Researcher: The target is a HipA N-terminal subdomain 1 domain-containing protein from the FCB group: MISISTLKKILSRQDGREQLRTPKHEEANLRLQYRKLDVGYLSLYDGKWHFEYTDDFRCQTNVCPLIDFPHTDKPYESEVLWPFFAIRIPGLGQPAVQRVIREENLDKHNEAQLLKRFGKMTIANPFILTPISQE

The starting nanobody, numbered sequentially along its chain, is: EVQLVESGGGLVQAGGSLRLSCAASGFTLDDANVDWYRQAPGKQRVVVASILSNDNTDYSNSVKGRFTISRDNAKNTVYLQMNSLKPEDTAVYYCAAIDLELFSEANFEYWGQGTQVTVSS

A model of the two together, with the target as the first chain:
Amino acid sequence: MISISTLKKILSRQDGREQLRTPKHEEANLRLQYRKLDVGYLSLYDGKWHFEYTDDFRCQTNVCPLIDFPHTDKPYESEVLWPFFAIRIPGLGQPAVQRVIREENLDKHNEAQLLKRFGKMTIANPFILTPISQE
Amino acid sequence: EVQLVESGGGLVQAGGSLRLSCAASGFTLDDANVDWYRQAPGKQRVVVASILSNDNTDYSNSVKGRFTISRDNAKNTVYLQMNSLKPEDTAVYYCAAIDLELFSEANFEYWGQGTQVTVSS
């Protein structure tokens, strides 16, 4: 059973996320992997997030499509980052996270920068998200 | 002890070349994703080259055609060959690695300490 105290800790760890913005003029490209399988590409351009599966993913049956992306043969786009990716951004109130933001000169309001830096791994699922083409 | 150690940085004239090395100990790079990052003073740390565990490579637009990432599994080392260097390539370069074959256990991202590259005009 999750106590009220534990729930408050979970909610406070997500503190600061409501101030995140999808940058309108920034581009980002990331590759999603499961083990050695290239699963899909997450991109930011024109102020919108885009996701599509790879041909390699479409040609295999061992790994099921993601809940957010049930059709493997179409591109997706959204003004809001999908939960599958958004959960990878840690709570910004954590001292270790704040130190990294300061040392690496990140913008704490920039969803794309934070996803690229902190979103490679999550305890929520076994997928790896690797930034590509950053600059 | 698990370590990544960068080497090969230094001072070089514009138009010159350097080869950076990222040597791993305590784990193998055979099944790792390895990225080269750089950070210039006052700038964001950014990835410039990647070699994935399936040997696919990727480069930032600013270095494509000039930099080449490669893996030597026999030496447990990843290289960044940097040609046609420009003053704007001046930065501390870091390697980072994730071992994907241990993904079902707690996977860790390992970072080197960085190596300085300075390109003079």

Modeller: None of these binders has been made or tested, so every structure and outcome is a prediction.

Researcher: The first trial makes N107L and E109W in CDR3. Binder Asn107 grazes target Met121, while Glu109 forms salt bridges with target Arg117 and Lys120. Do these edits undermine what the design does well?

Modeller: Yes, severely, in the prediction. No reliable pose emerges. Losing an acid beside two basic residues is a plausible cause, though the edits are not separated.

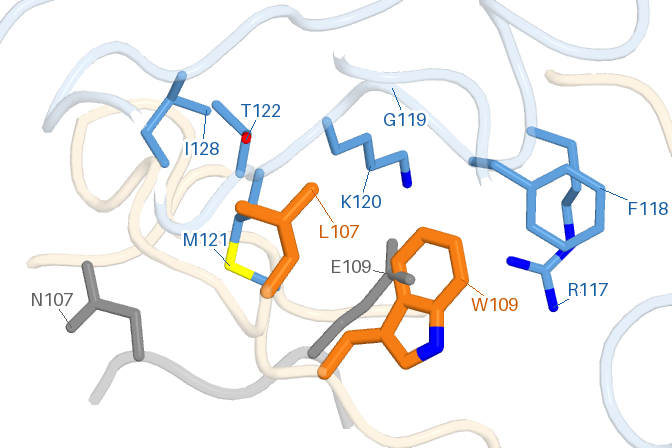
E109W and N107L are overlaid on the earlier pose near target Arg117, Lys120 and Met121, with old side chains gray, new ones orange and target residues blue. In every panel, a dashed line is a polar contact in that particular model; the text counts only contacts that most of the models share.

Researcher: Binder Leu52 rests on target Arg31, Ser53 rests on target Lys36, and Ser104 has no steady partner. Do L52Y, S53Q and S104W disrupt association?

Modeller: Yes, predicted association is badly disrupted, and the binder cannot be placed with confidence. All three side chains grow, so crowding is possible.

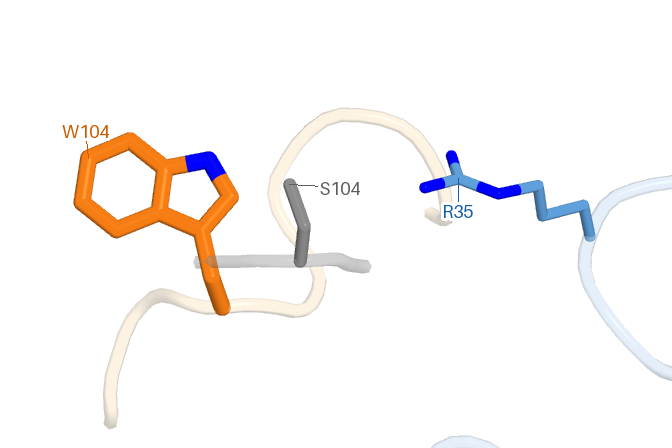
S104W is overlaid on the earlier pose with target Arg35.

Researcher: Binder Asn56 hydrogen-bonds to target Asp38, and Phe103 lies against target Pro126, Phe127 and Ile128. Suppose N56S and F103L were present. Would this be a poorer binder?

Modeller: Yes, a far poorer one is predicted, with no dependable pose. The smaller side chains may fall short of their partners, but either edit could be responsible.

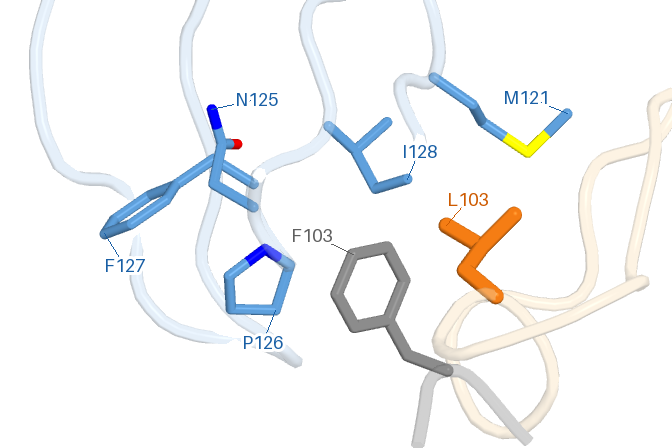
F103L is overlaid on the earlier pose near target Pro126, Phe127 and Ile128.

Researcher: N56R replaces that same partner of target Asp38, and L102N changes a residue without steady contact. Could they weaken the interaction?

Modeller: Unlikely; they are predicted to strengthen it, and both enter the working design. Binder Arg56 forms a salt bridge with target Asp38, despite the like charge of target Arg31 nearby. Binder Asp58 now pairs with that arginine, and binder Asn54 bonds to the backbone of target Lys36. Better charge pairing probably helps, though L102N may contribute.

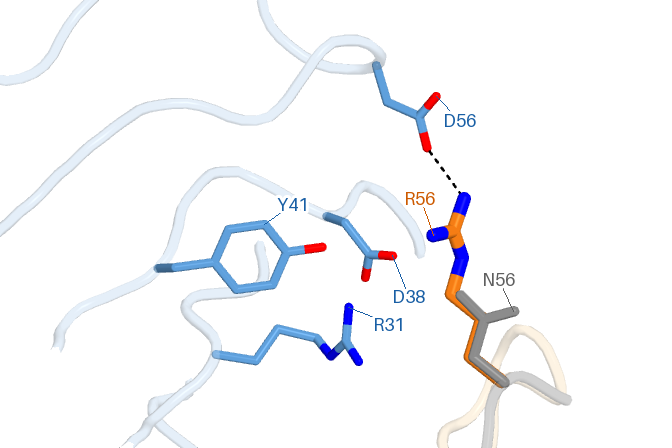
N56R is shown with target Arg31, Asp38 and Asp56.

Researcher: R56N and N102L reverse those edits, removing the arginine paired with target Asp38, while S104D changes a serine with no steady partner. Does this undermine the working design?

Modeller: Yes, predicted binding falls. Binder Asn56 regains its hydrogen bond to target Asp38, which may be worth less than the salt bridge. Neither other new residue finds a lasting contact.

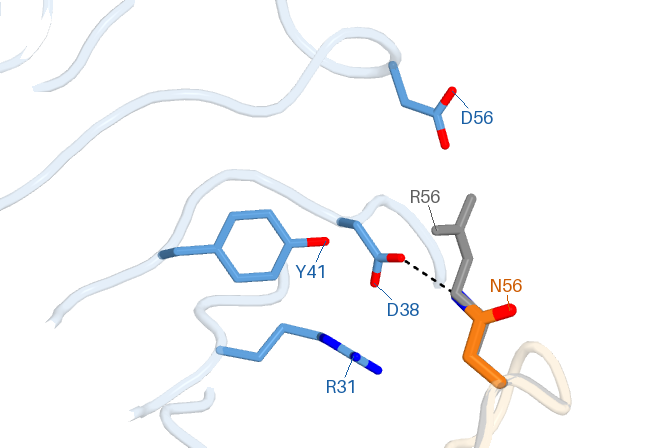
R56N is shown with target Arg31 and Asp38.

Researcher: Binder Ser53 now hydrogen-bonds to target Gln33, Leu100 touches target Ile128, and Phe103 covers target Pro126 and Ile128. Do S53T, L100M and F103I disrupt association?

Modeller: Yes, modelled association suffers. Thr53 rests on target Lys36, while Met100 and Ile103 both meet target Ile128. Losing the hydrogen bond and the proline contact may matter, but no edit is isolated.

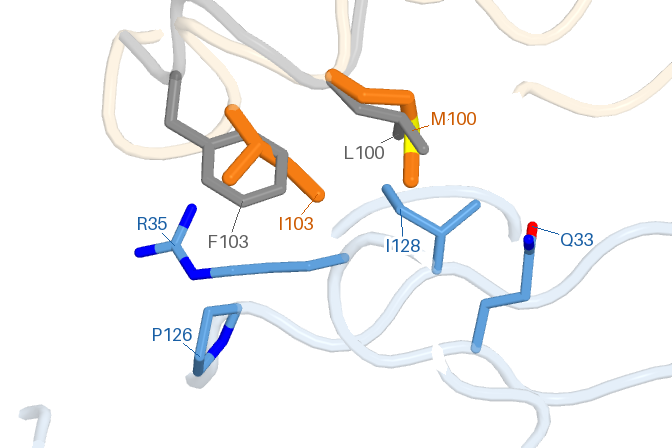
L100M and F103I are shown with target Gln33, Pro126 and Ile128.

Researcher: Binder Ile98 touches target Lys120, Met121 and Ile128, Phe108 touches that methionine too, and Glu109 bridges target Arg117 and Lys120. Suppose I98M, F108P and E109D were present. Would binding be poorer?

Modeller: Yes, it is expected to be. Met98 and Pro108 keep the same partners, but Asp109 pairs only with target Lys120. The shorter acid probably lacks reach, and some framework contacts also disappear.

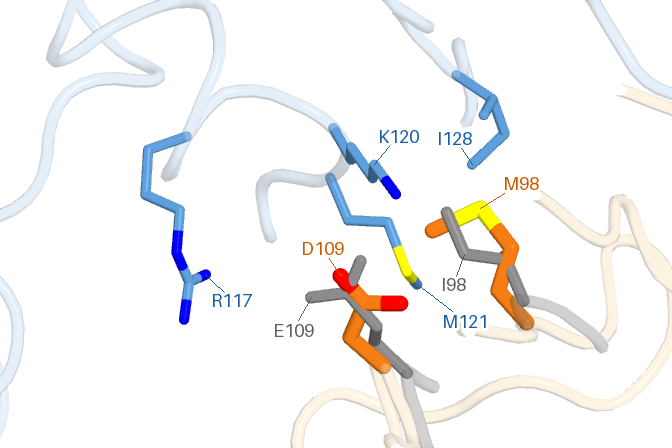
I98M and E109D are shown with target Arg117, Lys120 and Met121.

Researcher: L52T changes the leucine against target Arg31, and S104D the unpartnered serine. Could they weaken the interaction?

Modeller: Yes, weakening is predicted. Thr52 still touches target Arg31, but binder Asn54 loses its bond to target Asp38, and binder Asp35 its salt bridge to target Lys120. Leucine may help seat the surrounding residues.

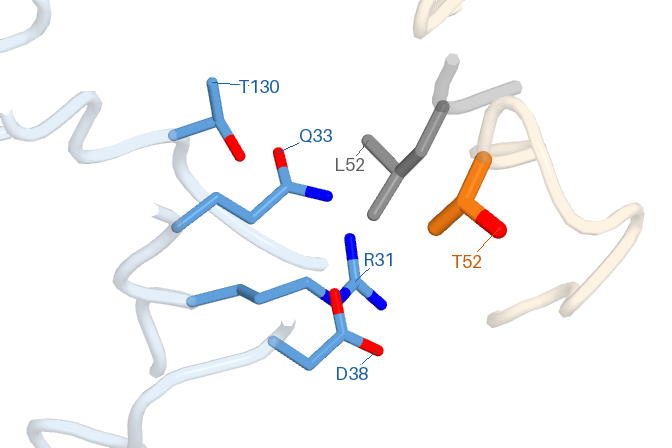
L52T is shown with target Arg31, Gln33 and Asp38.

Researcher: Binder Asn54 hydrogen-bonds to target Asp38 and the Lys36 backbone, and Leu100 sits on target Ile128. Do N54L and L100R undermine the working design?

Modeller: Yes, heavily, by prediction, leaving no trustworthy pose. Leucine's side chain cannot hydrogen-bond, and arginine brings charge to a hydrophobic contact, so either could explain it.

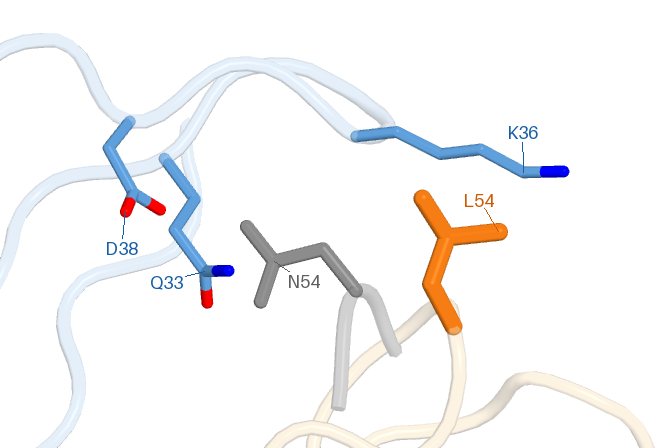
N54L is overlaid on the earlier pose near target Lys36 and Asp38.

Researcher: Binder Arg56 pairs with target Asp38 near target Arg31, and Phe108 leans on target Met121. Do R56E and F108H disrupt association?

Modeller: Yes, computed association declines. Glu56 pairs with target Arg31 but sits near the like charge of target Asp38, and binder Asp58 loses its salt bridge. His108 only skims target Met121. Both repulsion and reduced packing may contribute.

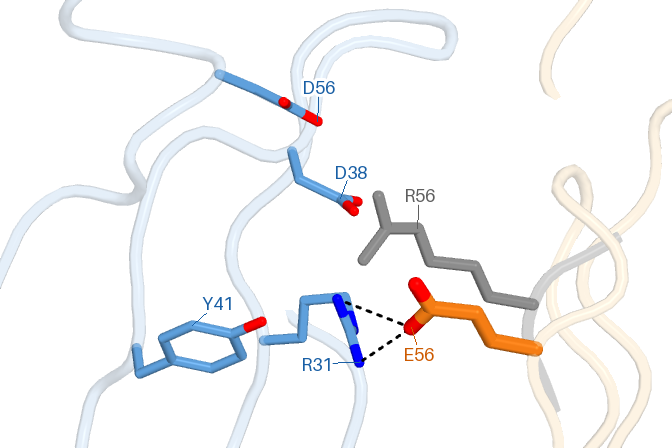
R56E is shown with target Arg31, Asp38 and Asp56.

Researcher: Suppose S53V and L100M were present, replacing the serine bonded to target Gln33 and the leucine on target Ile128. Would this be a poorer binder?

Modeller: No, a better one is predicted, and both edits are kept. Val53 lies against target Lys36, Met100 spans target Gln33 and Ile128, and binder Glu101 gains a salt bridge to target Arg35. Binder Asp31 and Asp35 lose their salt bridges. Nonpolar packing may compensate, though the earlier setback involving L100M suggests its companions matter.

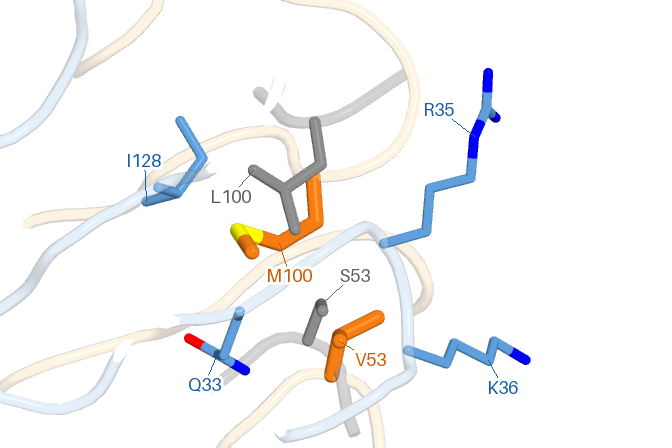
L100M and S53V are shown with target Gln33, Lys36 and Ile128.

Researcher: Binder Leu52 touches target Arg31, Phe103 now covers target Met121 and Ile128, and Ser104 grazes that methionine. Could L52T, F103V and S104D weaken the interaction?

Modeller: Yes, the prediction is weaker. Thr52 and Asp104 keep the old contacts, while Val103 retains only target Ile128. This is another setback with L52T and S104D together, so their effects remain entangled.

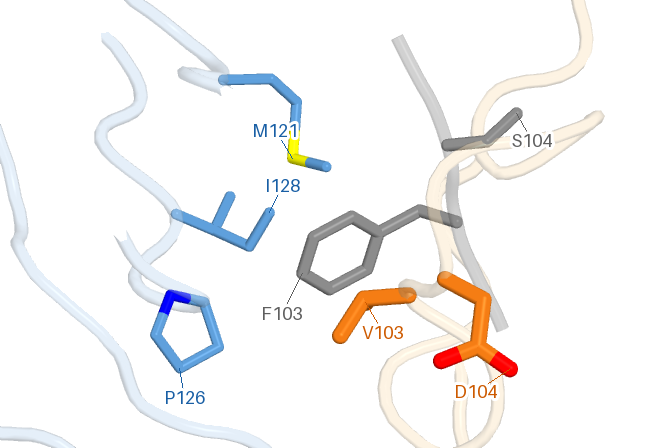
F103V and S104D are shown with target Met121 and Ile128.

Researcher: L52D changes that leucine again, N54Q the asparagine bonded to target Lys36 and Asp38, and Y59H a tyrosine brushing target Ser133. Do they undermine the working design?

Modeller: Yes, predicted binding drops sharply. Asp52 gains a salt bridge with target Arg31 and His59 stays peripheral, but Gln54 loses the hydrogen bonds, and binder Arg56 loses a salt bridge to target Asp56. The new charge pair apparently cannot offset a disturbed CDR2 network.

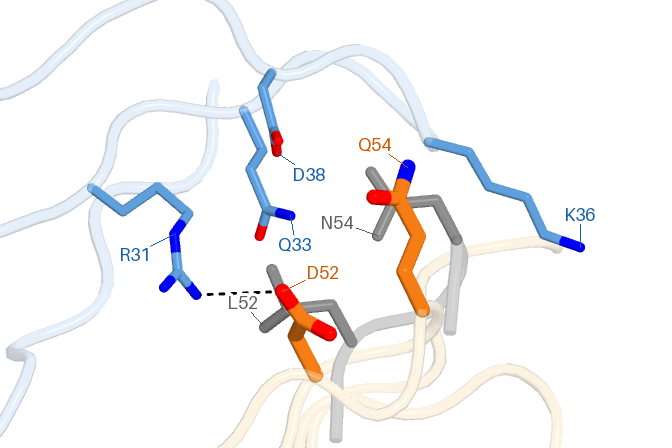
L52D and N54Q are shown with target Arg31, Lys36 and Asp38.

Researcher: Binder Met100 spans target Gln33 and Ile128, and Ser104 grazes target Met121. Do M100F and S104D disrupt association?

Modeller: Yes, greatly, as modelled. Phe100 adds contact with target Arg35, but binder Glu101 loses its salt bridge there, and binder Asn54 its bond to the target backbone. Asp104 has no steady partner. The rigid ring may displace its neighbours.

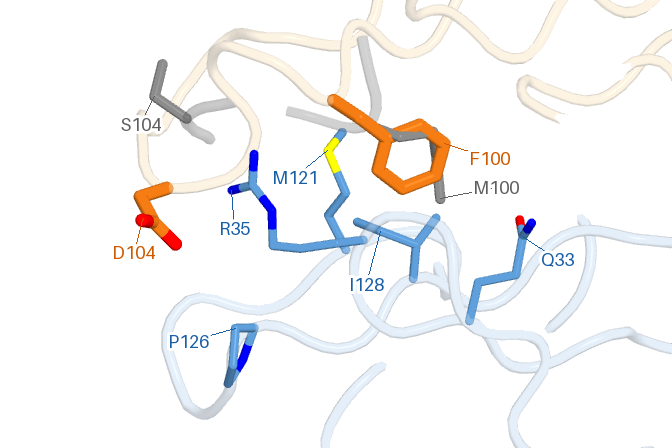
M100F and S104D are shown with target Arg35, Met121 and Ile128.

Researcher: Binder Ser50 hardly reaches target Ser133, Glu101 pairs with target Arg35, and Phe103 covers target Met121 and Ile128. Suppose S50Q, E101Y and F103I were present. Would binding be poorer?

Modeller: No, it is predicted to improve, and all three join the working design. Gln50 hydrogen-bonds to target Arg31 and Ser133, and to the target backbone at Pro131 and Ser133. Tyr101 lies against target Arg35, and Ile103 keeps the ring's partners. Glutamine's longer polar reach is an attractive explanation, although it is not isolated.

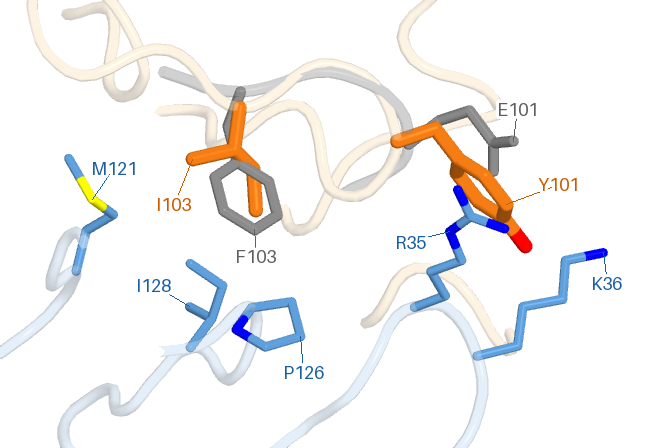
F103I and E101Y are shown with target Arg35, Met121 and Ile128.

Researcher: Binder Tyr59 brushes target Ser133, Ile103 touches target Met121 and Ile128, and Ser104 grazes that methionine. Could Y59S, I103V and S104D weaken the interaction?

Modeller: Unlikely; they are expected to strengthen it, and all carry forward. Ser59 and Asp104 remain marginal, Val103 keeps only target Met121, and binder Val47 gains contact with target Pro131. These contacts do not clearly explain the gain.

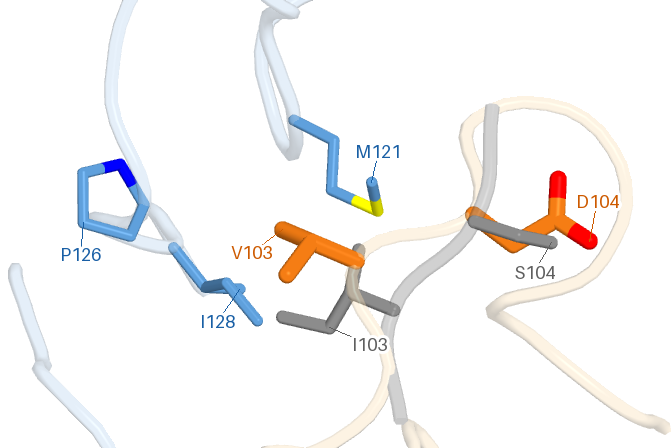
I103V and S104D are shown with target Met121 and Ile128.

Researcher: Binder Asn33 hydrogen-bonds to target Gln33, and Glu105 rests on target Met121 and Ile123. Do N33T and E105Y undermine the working design?

Modeller: Yes, predicted binding weakens. Tyr105 adds contact with target Thr122, but Thr33 loses the hydrogen bond, and binder Gln50 loses one to target Ser133. The extra packing probably fails to repay those losses.

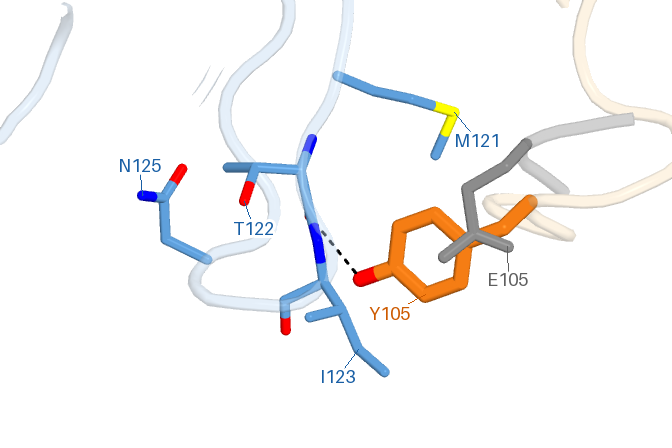
E105Y is shown with target Met121, Thr122 and Ile123.

Researcher: Which design is best overall?

Modeller: The one carrying S50Q, S53V, N56R, Y59S, L100M, E101Y, L102N, F103V and S104D. It has a confidently modelled interface and is predicted to bind far better than the start: EVQLVESGGGLVQAGGSLRLSCAASGFTLDDANVDWYRQAPGKQRVVVAQILVNDRTDSSNSVKGRFTISRDNAKNTVYLQMNSLKPEDTAVYYCAAIDMYNVDEANFEYWGQGTQVTVSS

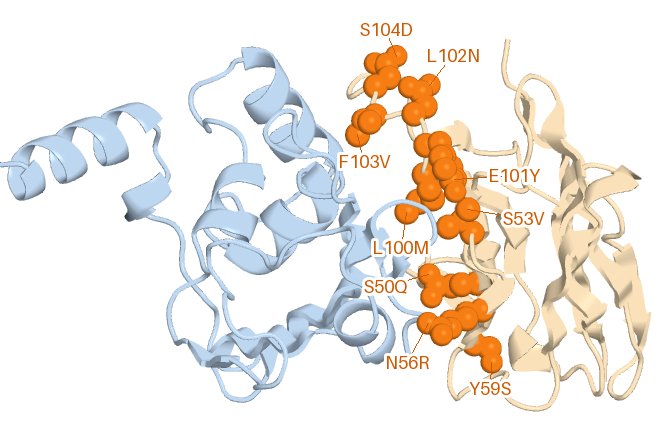
The final complex shows the target in pale blue and the binder in pale orange, with side chains that differ from the start as orange spheres.

Researcher: What does this target want from a binder?

Modeller: In CDR2, the predictions favor a polar network: Gln50 reaching target Pro131 and Ser133, Asn54 bonding to target Lys36 and Asp38, and Arg56 pairing with target Asp38 and Asp56. Beside it, they favor nonpolar Leu52 and Val53 against target Arg31 and Lys36, whose long side chains offer hydrocarbon surface as well as charge. In CDR1, Asn33 supplies an amide for target Gln33.

In CDR3, they favor flexible Met100 on target Gln33 and Ile128, Tyr101 on target Arg35, hydrophobic Val103 and Phe108 around target Met121, and Glu109 paired with target Lys120.

They disfavor designs with small polar residues at binder position 52, replacements for Asn54, an acid at 56, arginine or phenylalanine at 100, or a shortened or missing acid at 109. Because the edits come in groups, each preference remains an inference.